Q: The target is cysteine proteinase inhibitor 6 from Phtheirospermum japonicum: MYSFQAAASSAAVPGDFQPIKNLTDPSVVKIAKFAVAAHNKQPKATKLELDRIIGGRVRVADGFTYRLTISTTGKSSITKKIEIYSASVFQKLGGKVLKLISFQKNFKN

The starting nanobody, numbered sequentially, is: QVQLVESGGGLVQVGGSLRLSCVVSGSIDGLGILGWYRQAPGKRREMVADILFPTLAAYAGSVKGRFTISRDNAKKTSYLQMNNVKPEDTGVYYCRLGSLDDYWGQGTQVTVSS

Predicted structure:
């Protein structure tokens, strides 16, 4: 067994990120919900509701880093428009500690 | 109620192998991260391995290349294959499930003898 080839992710994706195949996995749903909730807690944030997880990638290092693409709606009635965001979340090994790394609106994807 | 039941612990000689199993039972909304942790006497409990998907696992540096975590989601089971064990691998091994909530097994003793 090759230790380099044992990190078999390098054969499909250079570096550490790999695509998330099951977007309905409860661990992925938990991350998406956390990202929106953490965004909403910021003092001047436009309050959002999670609509759908569109896709994502994850890598492992000292924890799991998720990079998700999600759709959201605004909480006000006049902002029912669907908007697309990229969210990065770090999950410390052991799963209890989550940290929102970034939450950025995507334009015209 | 969610329960985690470990099995496979025991006495193993230095350089030997041992396989731990953890079965998750009870009502749960699917699985999340399955993991193995260990605690030696007088030390803090430390992560050994975490597995998010069958193809995505993380290991403590001290066990990388010697231990392999795997999971069978249909059986709600995680496994820890311990190879080339060392005296410092001695301790109580705990199964962990990090789903919406955090669940732990009762632990199983692994003792590495020379």
């Amino acid at each position: 067994m090759y230790s380099f080839q044992a990190a078999a992710s390098s054969a499909a994706v250079p570096g550490d990120f790999q695509p998330i195949k099951n977007l309905t996995d409860p661990s992925v749903v938990k991350i998406a919900k956390f990202a929106v909730a953490a965004h909403n807690k910021q003092p001047k944030a436009t309050k959002l509701e999670l609509d759908r997880i569109i896709g994502g990638r994850v890598r492992v290092a000292d924890g799991f880093t998720y990079r998700l693409t999600i759709s959201t709606t605004g909480k006000s009635s006049i902002t029912k428009k669907i908007e697309i965001y990229s969210a990065s979340v770090f999950q410390k090994l052991g799963g209890k500690v989550l940290k929102l790394i970034s939450f950025q609106k995507n334009f015209k994807n | 109620q969610v329960q985690l039941v470990e099995s496979g612990g025991g006495l193993v000689q230095v350089g030997g192998s041992l396989r731990l199993s953890c079965v998750v039972s009870g009502s749960i909304d699917g699985l999340g991260i399955l993991g193995w942790y260990r605690q030696a006497p007088g030390k803090r409990r430390e992560m050994v391995a975490d597995i998010l998907f069958p193809t995505l696992a993380a290991y403590a540096g001290s066990v990388k290349g010697r231990f392999t975590i795997s999971r069978d989601n249909a059986k709600k089971t995680s496994y820890l294959q311990m190879n080339n064990v060392k005296p410092e691998d001695t301790g109580v091994y705990y199964c962990r499930l990090g789903s919406l909530d955090d669940y732990w097994g009762q632990g199983t003793q692994v003792t590495v003898s020379s």

A: Every structure and outcome here is a computed prediction, not a laboratory measurement.

Q: In the binder's CDR2, L52 rests against target V58, F64 and Y66. Does L52Y strengthen or weaken the predicted complex?

A: It is predicted to weaken it greatly, leaving no reliable pose. Tyrosine may be too long and rigid for the hydrophobic spot leucine fills. The starting sequence remains the working design.

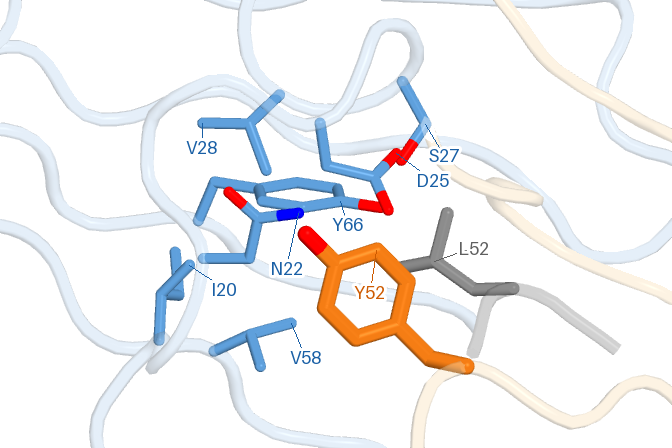
L52Y is shown near target V58 and Y66, with the old side chain gray, the new one orange and target residues blue. These views use one predicted model apiece and draw its polar contacts as dashes; some don't hold up in repeat predictions, and the text doesn't count them.

Q: D50 in CDR2 touches target F64, and both it and R96 in CDR3 hydrogen-bond to the target's G94 backbone. Is D50Y/R96L predicted to bind less well than the working design?

A: Yes, weaker binding is predicted, and the placement becomes uncertain. Losing polar partners for that backbone could be the cause, though the two changes cannot be judged separately.

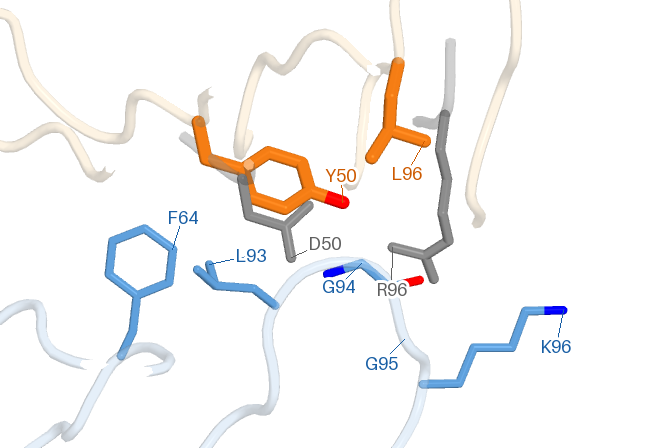
D50Y/R96L is shown with target F64, L93 and G94.

Q: T55 in CDR2 hydrogen-bonds to target Q18. Is T55M expected to enhance or reduce affinity?

A: It is expected to reduce it, and no dependable pose emerges. Methionine lacks threonine's hydroxyl, so it probably gives up that bond.

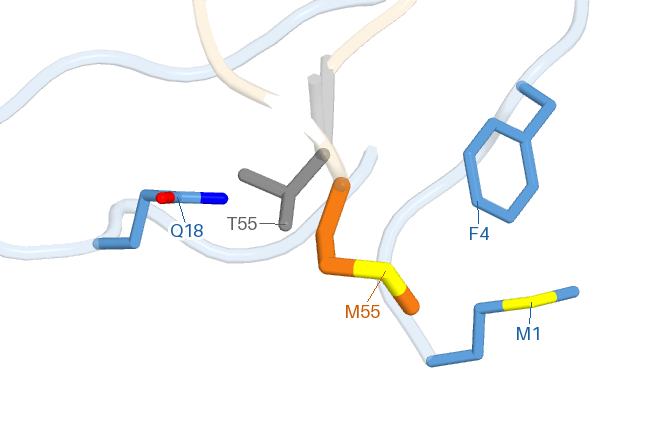
T55M is shown with target M1, F4 and Q18.

Q: In CDR1, G32 grazes target S27 and I33 leans on target F64. Does G32M/I33W improve, impair or maintain predicted binding?

A: It likely impairs it severely, with no clear docking arrangement. Both changes add bulk and may crowd the interface, but either could be responsible.

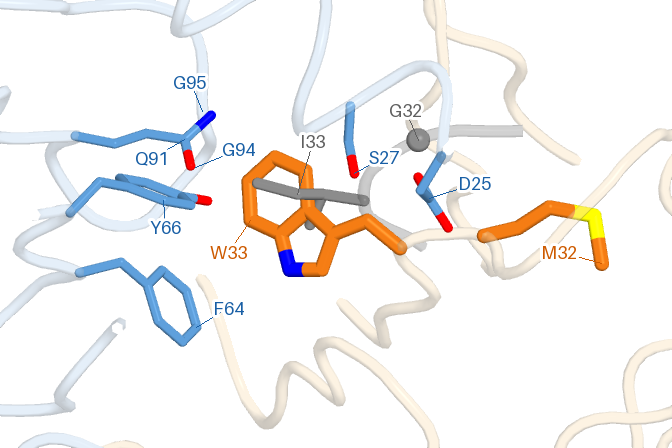
G32M/I33W is shown with target S27, F64 and Y66.

Q: L56 in CDR2 contacts target Q18, V58, V60 and F64. What's the verdict on L56N?

A: Very unfavourable: predicted binding is far weaker and the pose is unresolved. The target's two valines and phenylalanine form a greasy strand surface, which a polar amide would cover poorly.

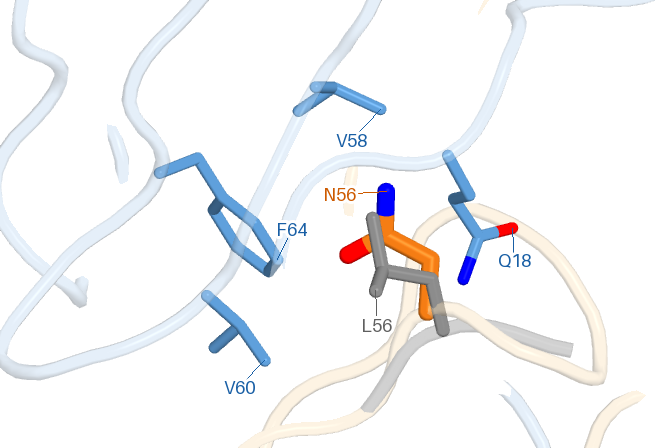
L56N is laid onto the earlier design's pose beside target Q18, V58, V60 and F64.

Q: L31 in CDR1 only brushes target P26. Does L31R strengthen or weaken the modelled complex?

A: It weakens it in the prediction, and the binder has no settled position. So faint an original contact does not explain the loss.

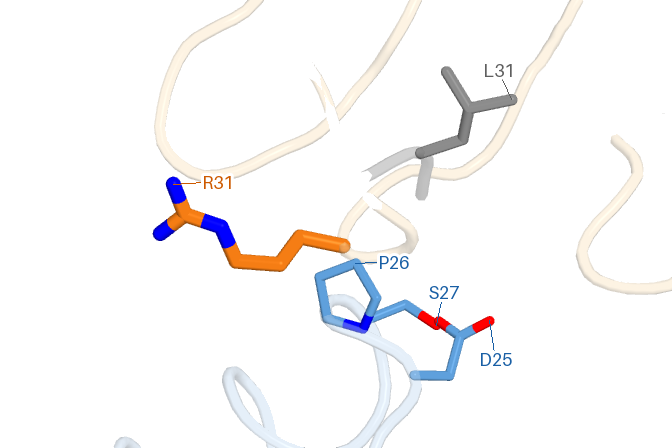
L31R is laid onto the earlier design's pose beside target D25, P26 and S27.

Q: Back at binder T55, the hydrogen-bond partner of target Q18, would T55E be expected to bind less well?

A: Yes, much weaker binding is expected, without a trustworthy pose. Glutamate can accept hydrogen bonds, but it is longer and charged. Taken with methionine, this suggests that threonine's short reach and hydroxyl suit the site.

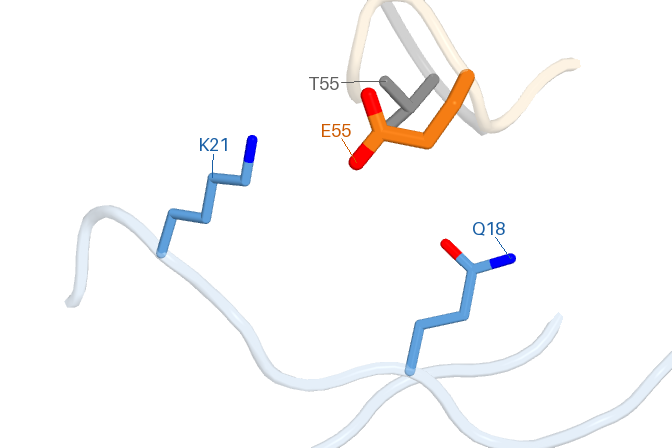
T55E is shown with target Q18 and K21.

Q: F53 in CDR2 lies against target I20. Is F53G expected to enhance or reduce affinity?

A: A large reduction is expected, and the docking becomes uncertain. Glycine removes the ring that covers the target's isoleucine and may also loosen the binder's loop.

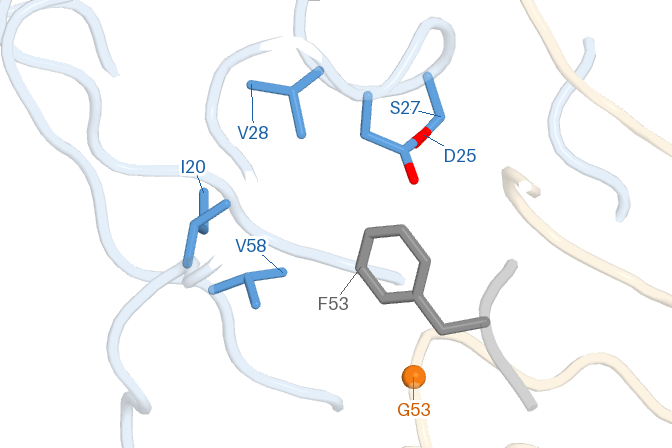
F53G is shown with target I20, V28 and V58.

Q: L100 in CDR3 makes only glancing contact with target K30. What is the estimate for L100W?

A: It is predicted to improve binding. The pose shifts, W100 settles against P26, V29 and K30 on the target's helix, and binder Y59 picks up target Q5. The broad indole ring probably covers helix surface that leucine could hardly reach. L100W joins the working design.

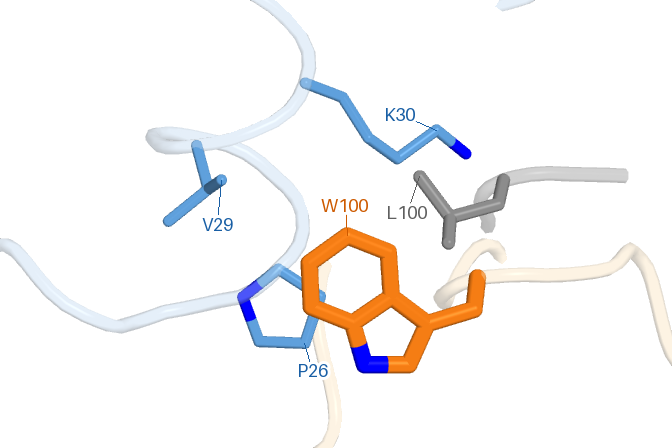
L100W is shown with target P26, V29 and K30.

Q: On that background, what's the verdict on L52P, replacing the leucine that meets target V58, F64 and Y66?

A: Unfavourable, with weaker predicted binding. Of those partners, P52 keeps only F64. The binder moves, bringing its F53 onto target V28 and its A58 onto target F64, but this apparently does not compensate. With tyrosine also disfavoured, leucine's size and shape seem well matched here.

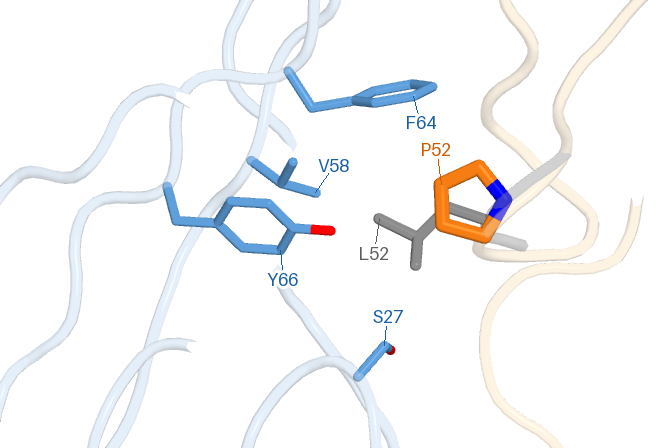
L52P is shown with target V58, F64 and Y66.

Q: Binder G32 now skims target D25, P26 and S27. Does G32A strengthen or weaken the modelled complex?

A: It is predicted to weaken it sharply, leaving no credible pose. Since one methyl group is enough, this position may have no spare room, or may need a backbone shape that favours glycine. The same could apply to G32M in the earlier pair.

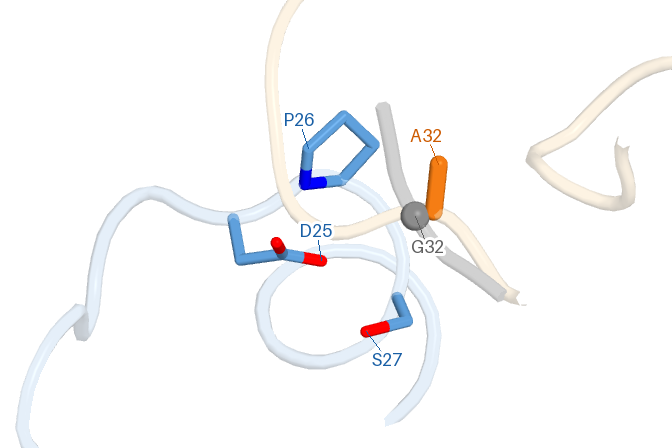
G32A is laid onto the earlier design's pose beside target D25, P26 and S27.

Q: Next door, binder I33 sits against target F64. Is weaker binding predicted for I33P?

A: No, comparable binding is predicted. In a shifted pose, P33 touches target F64 and Q91, the backbones of binder L31 and G32 hydrogen-bond to target S27, and binder D50 reaches target L93. Meanwhile, binder L52 loses target V58, S99 its bond to target K30, and W100 its contact with target P26. Gains and losses seem to cancel, and the working design keeps isoleucine.

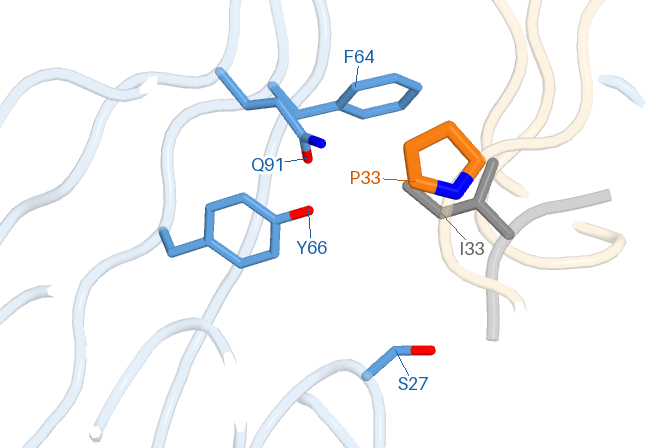
I33P is shown with target S27, F64 and Q91.

Q: Is I33V, at that same contact with target F64, expected to enhance or reduce affinity?

A: It is expected to reduce it. The pose shifts, and V33 leaves F64 and barely reaches target S27. Losing the aromatic contact may be what matters, since proline is also small but retains it.

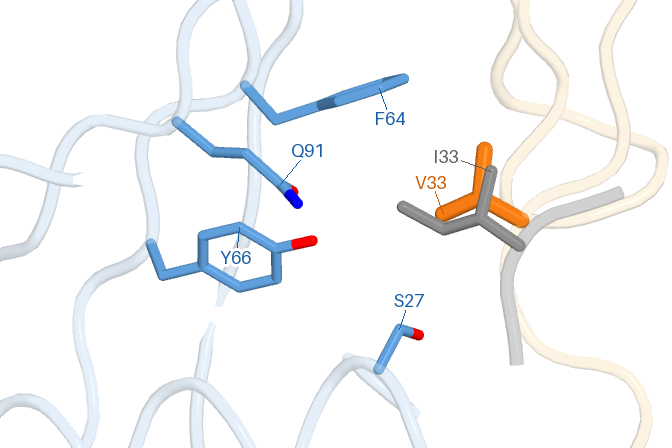
I33V is shown with target S27, F64 and Y66.

Q: Binder I33 touches target F64, while binder L56 covers target Q18, V58, V60 and F64. What is the estimate for I33M/L56I?

A: It is predicted to improve binding greatly. M33 keeps F64 and adds a backbone hydrogen bond to target S27, while I56 retains all of leucine's partners. Binder F53 gains target D25 and binder A58 gains target F64, although binder Y59 loses target Q5. The reshaped hydrophobic side chains may seat both loops more snugly, but neither change can take the credit alone. Both enter the working design.

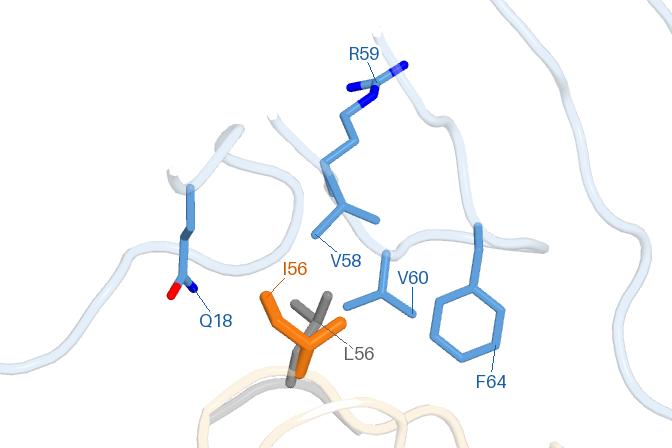
L56I is shown with target Q18, V58, V60 and F64.

Q: G98 in CDR3 lightly touches target S27 and K30. What's the verdict on G98R?

A: Favourable: predicted binding improves. R98 hydrogen-bonds to the backbone of target G95, while the salt bridge between binder D102 and target K96 disappears. Arginine's long side chain and hydrogen-bond donors suit an exposed glycine loop, and the new bond may outweigh the lost charge pair. G98R is carried forward.

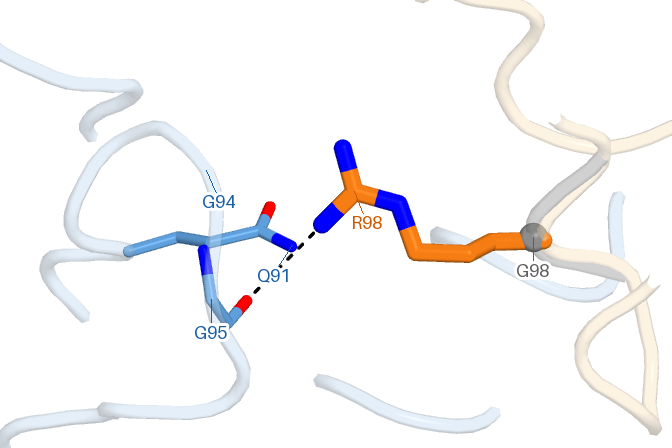
G98R is shown with target Q91, G94 and G95.

Q: Binder I56 contacts target Q18, V58, V60 and F64. Does I56Q strengthen or weaken the modelled complex?

A: It is predicted to weaken it greatly. Q56 still meets Q18 and V58 but loses V60 and F64. As with asparagine, an amide seems a poor substitute for a branched hydrocarbon on this patch, so isoleucine stays.

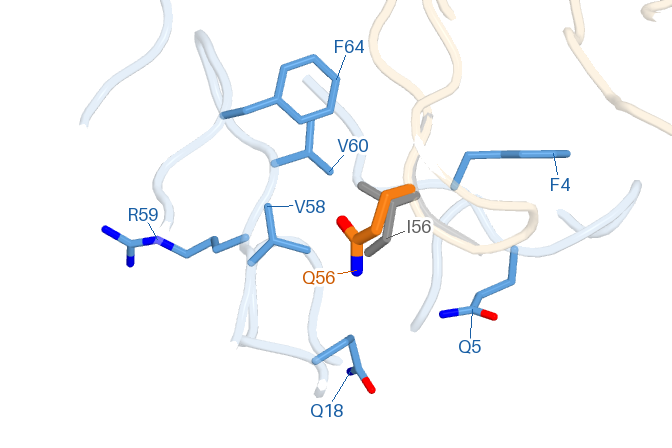
I56Q is shown with target Q18, V58, V60 and F64.

Q: Which design comes out best overall?

A: The one carrying I33M/L56I/G98R/L100W, which has a confidently modelled interface and is predicted to bind far better than the start: QVQLVESGGGLVQVGGSLRLSCVVSGSIDGLGMLGWYRQAPGKRREMVADILFPTIAAYAGSVKGRFTISRDNAKKTSYLQMNNVKPEDTGVYYCRLRSWDDYWGQGTQVTVSS

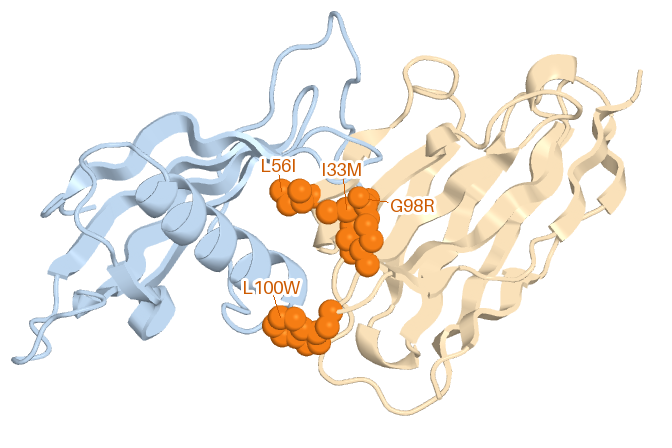
The whole final complex is shown with the target pale blue, the binder pale orange and the side chains that differ from the start as orange spheres.

Q: What does this target want from a binder?

A: The predictions favour hydrophobic cover for the target's strand residues V58, V60, F64 and Y66. The binder supplies it with leucine at 52, a branched aliphatic residue at 56 and a side chain at 33 that reaches F64, with M33 and I56 the best pairing tried. Beside them, the binder's aromatic F53 covers target I20, and its short, polar T55 bonds to target Q18.

On the target's helix, they favour a broad ring at binder position 100, next to the backbone bond from binder S99 to target K30. At the target's loop, binder R96 and R98 donate hydrogen bonds to the G94 and G95 backbone, while framework Y37 and M47 rest against it.

In the binder, the predictions argue against amides at 56, tyrosine or proline at 52, long side chains at 55, glycine at 53, valine at 33, arginine at 31 and the D50Y/R96L pair. They also favour keeping glycine at 32, where even alanine is costly.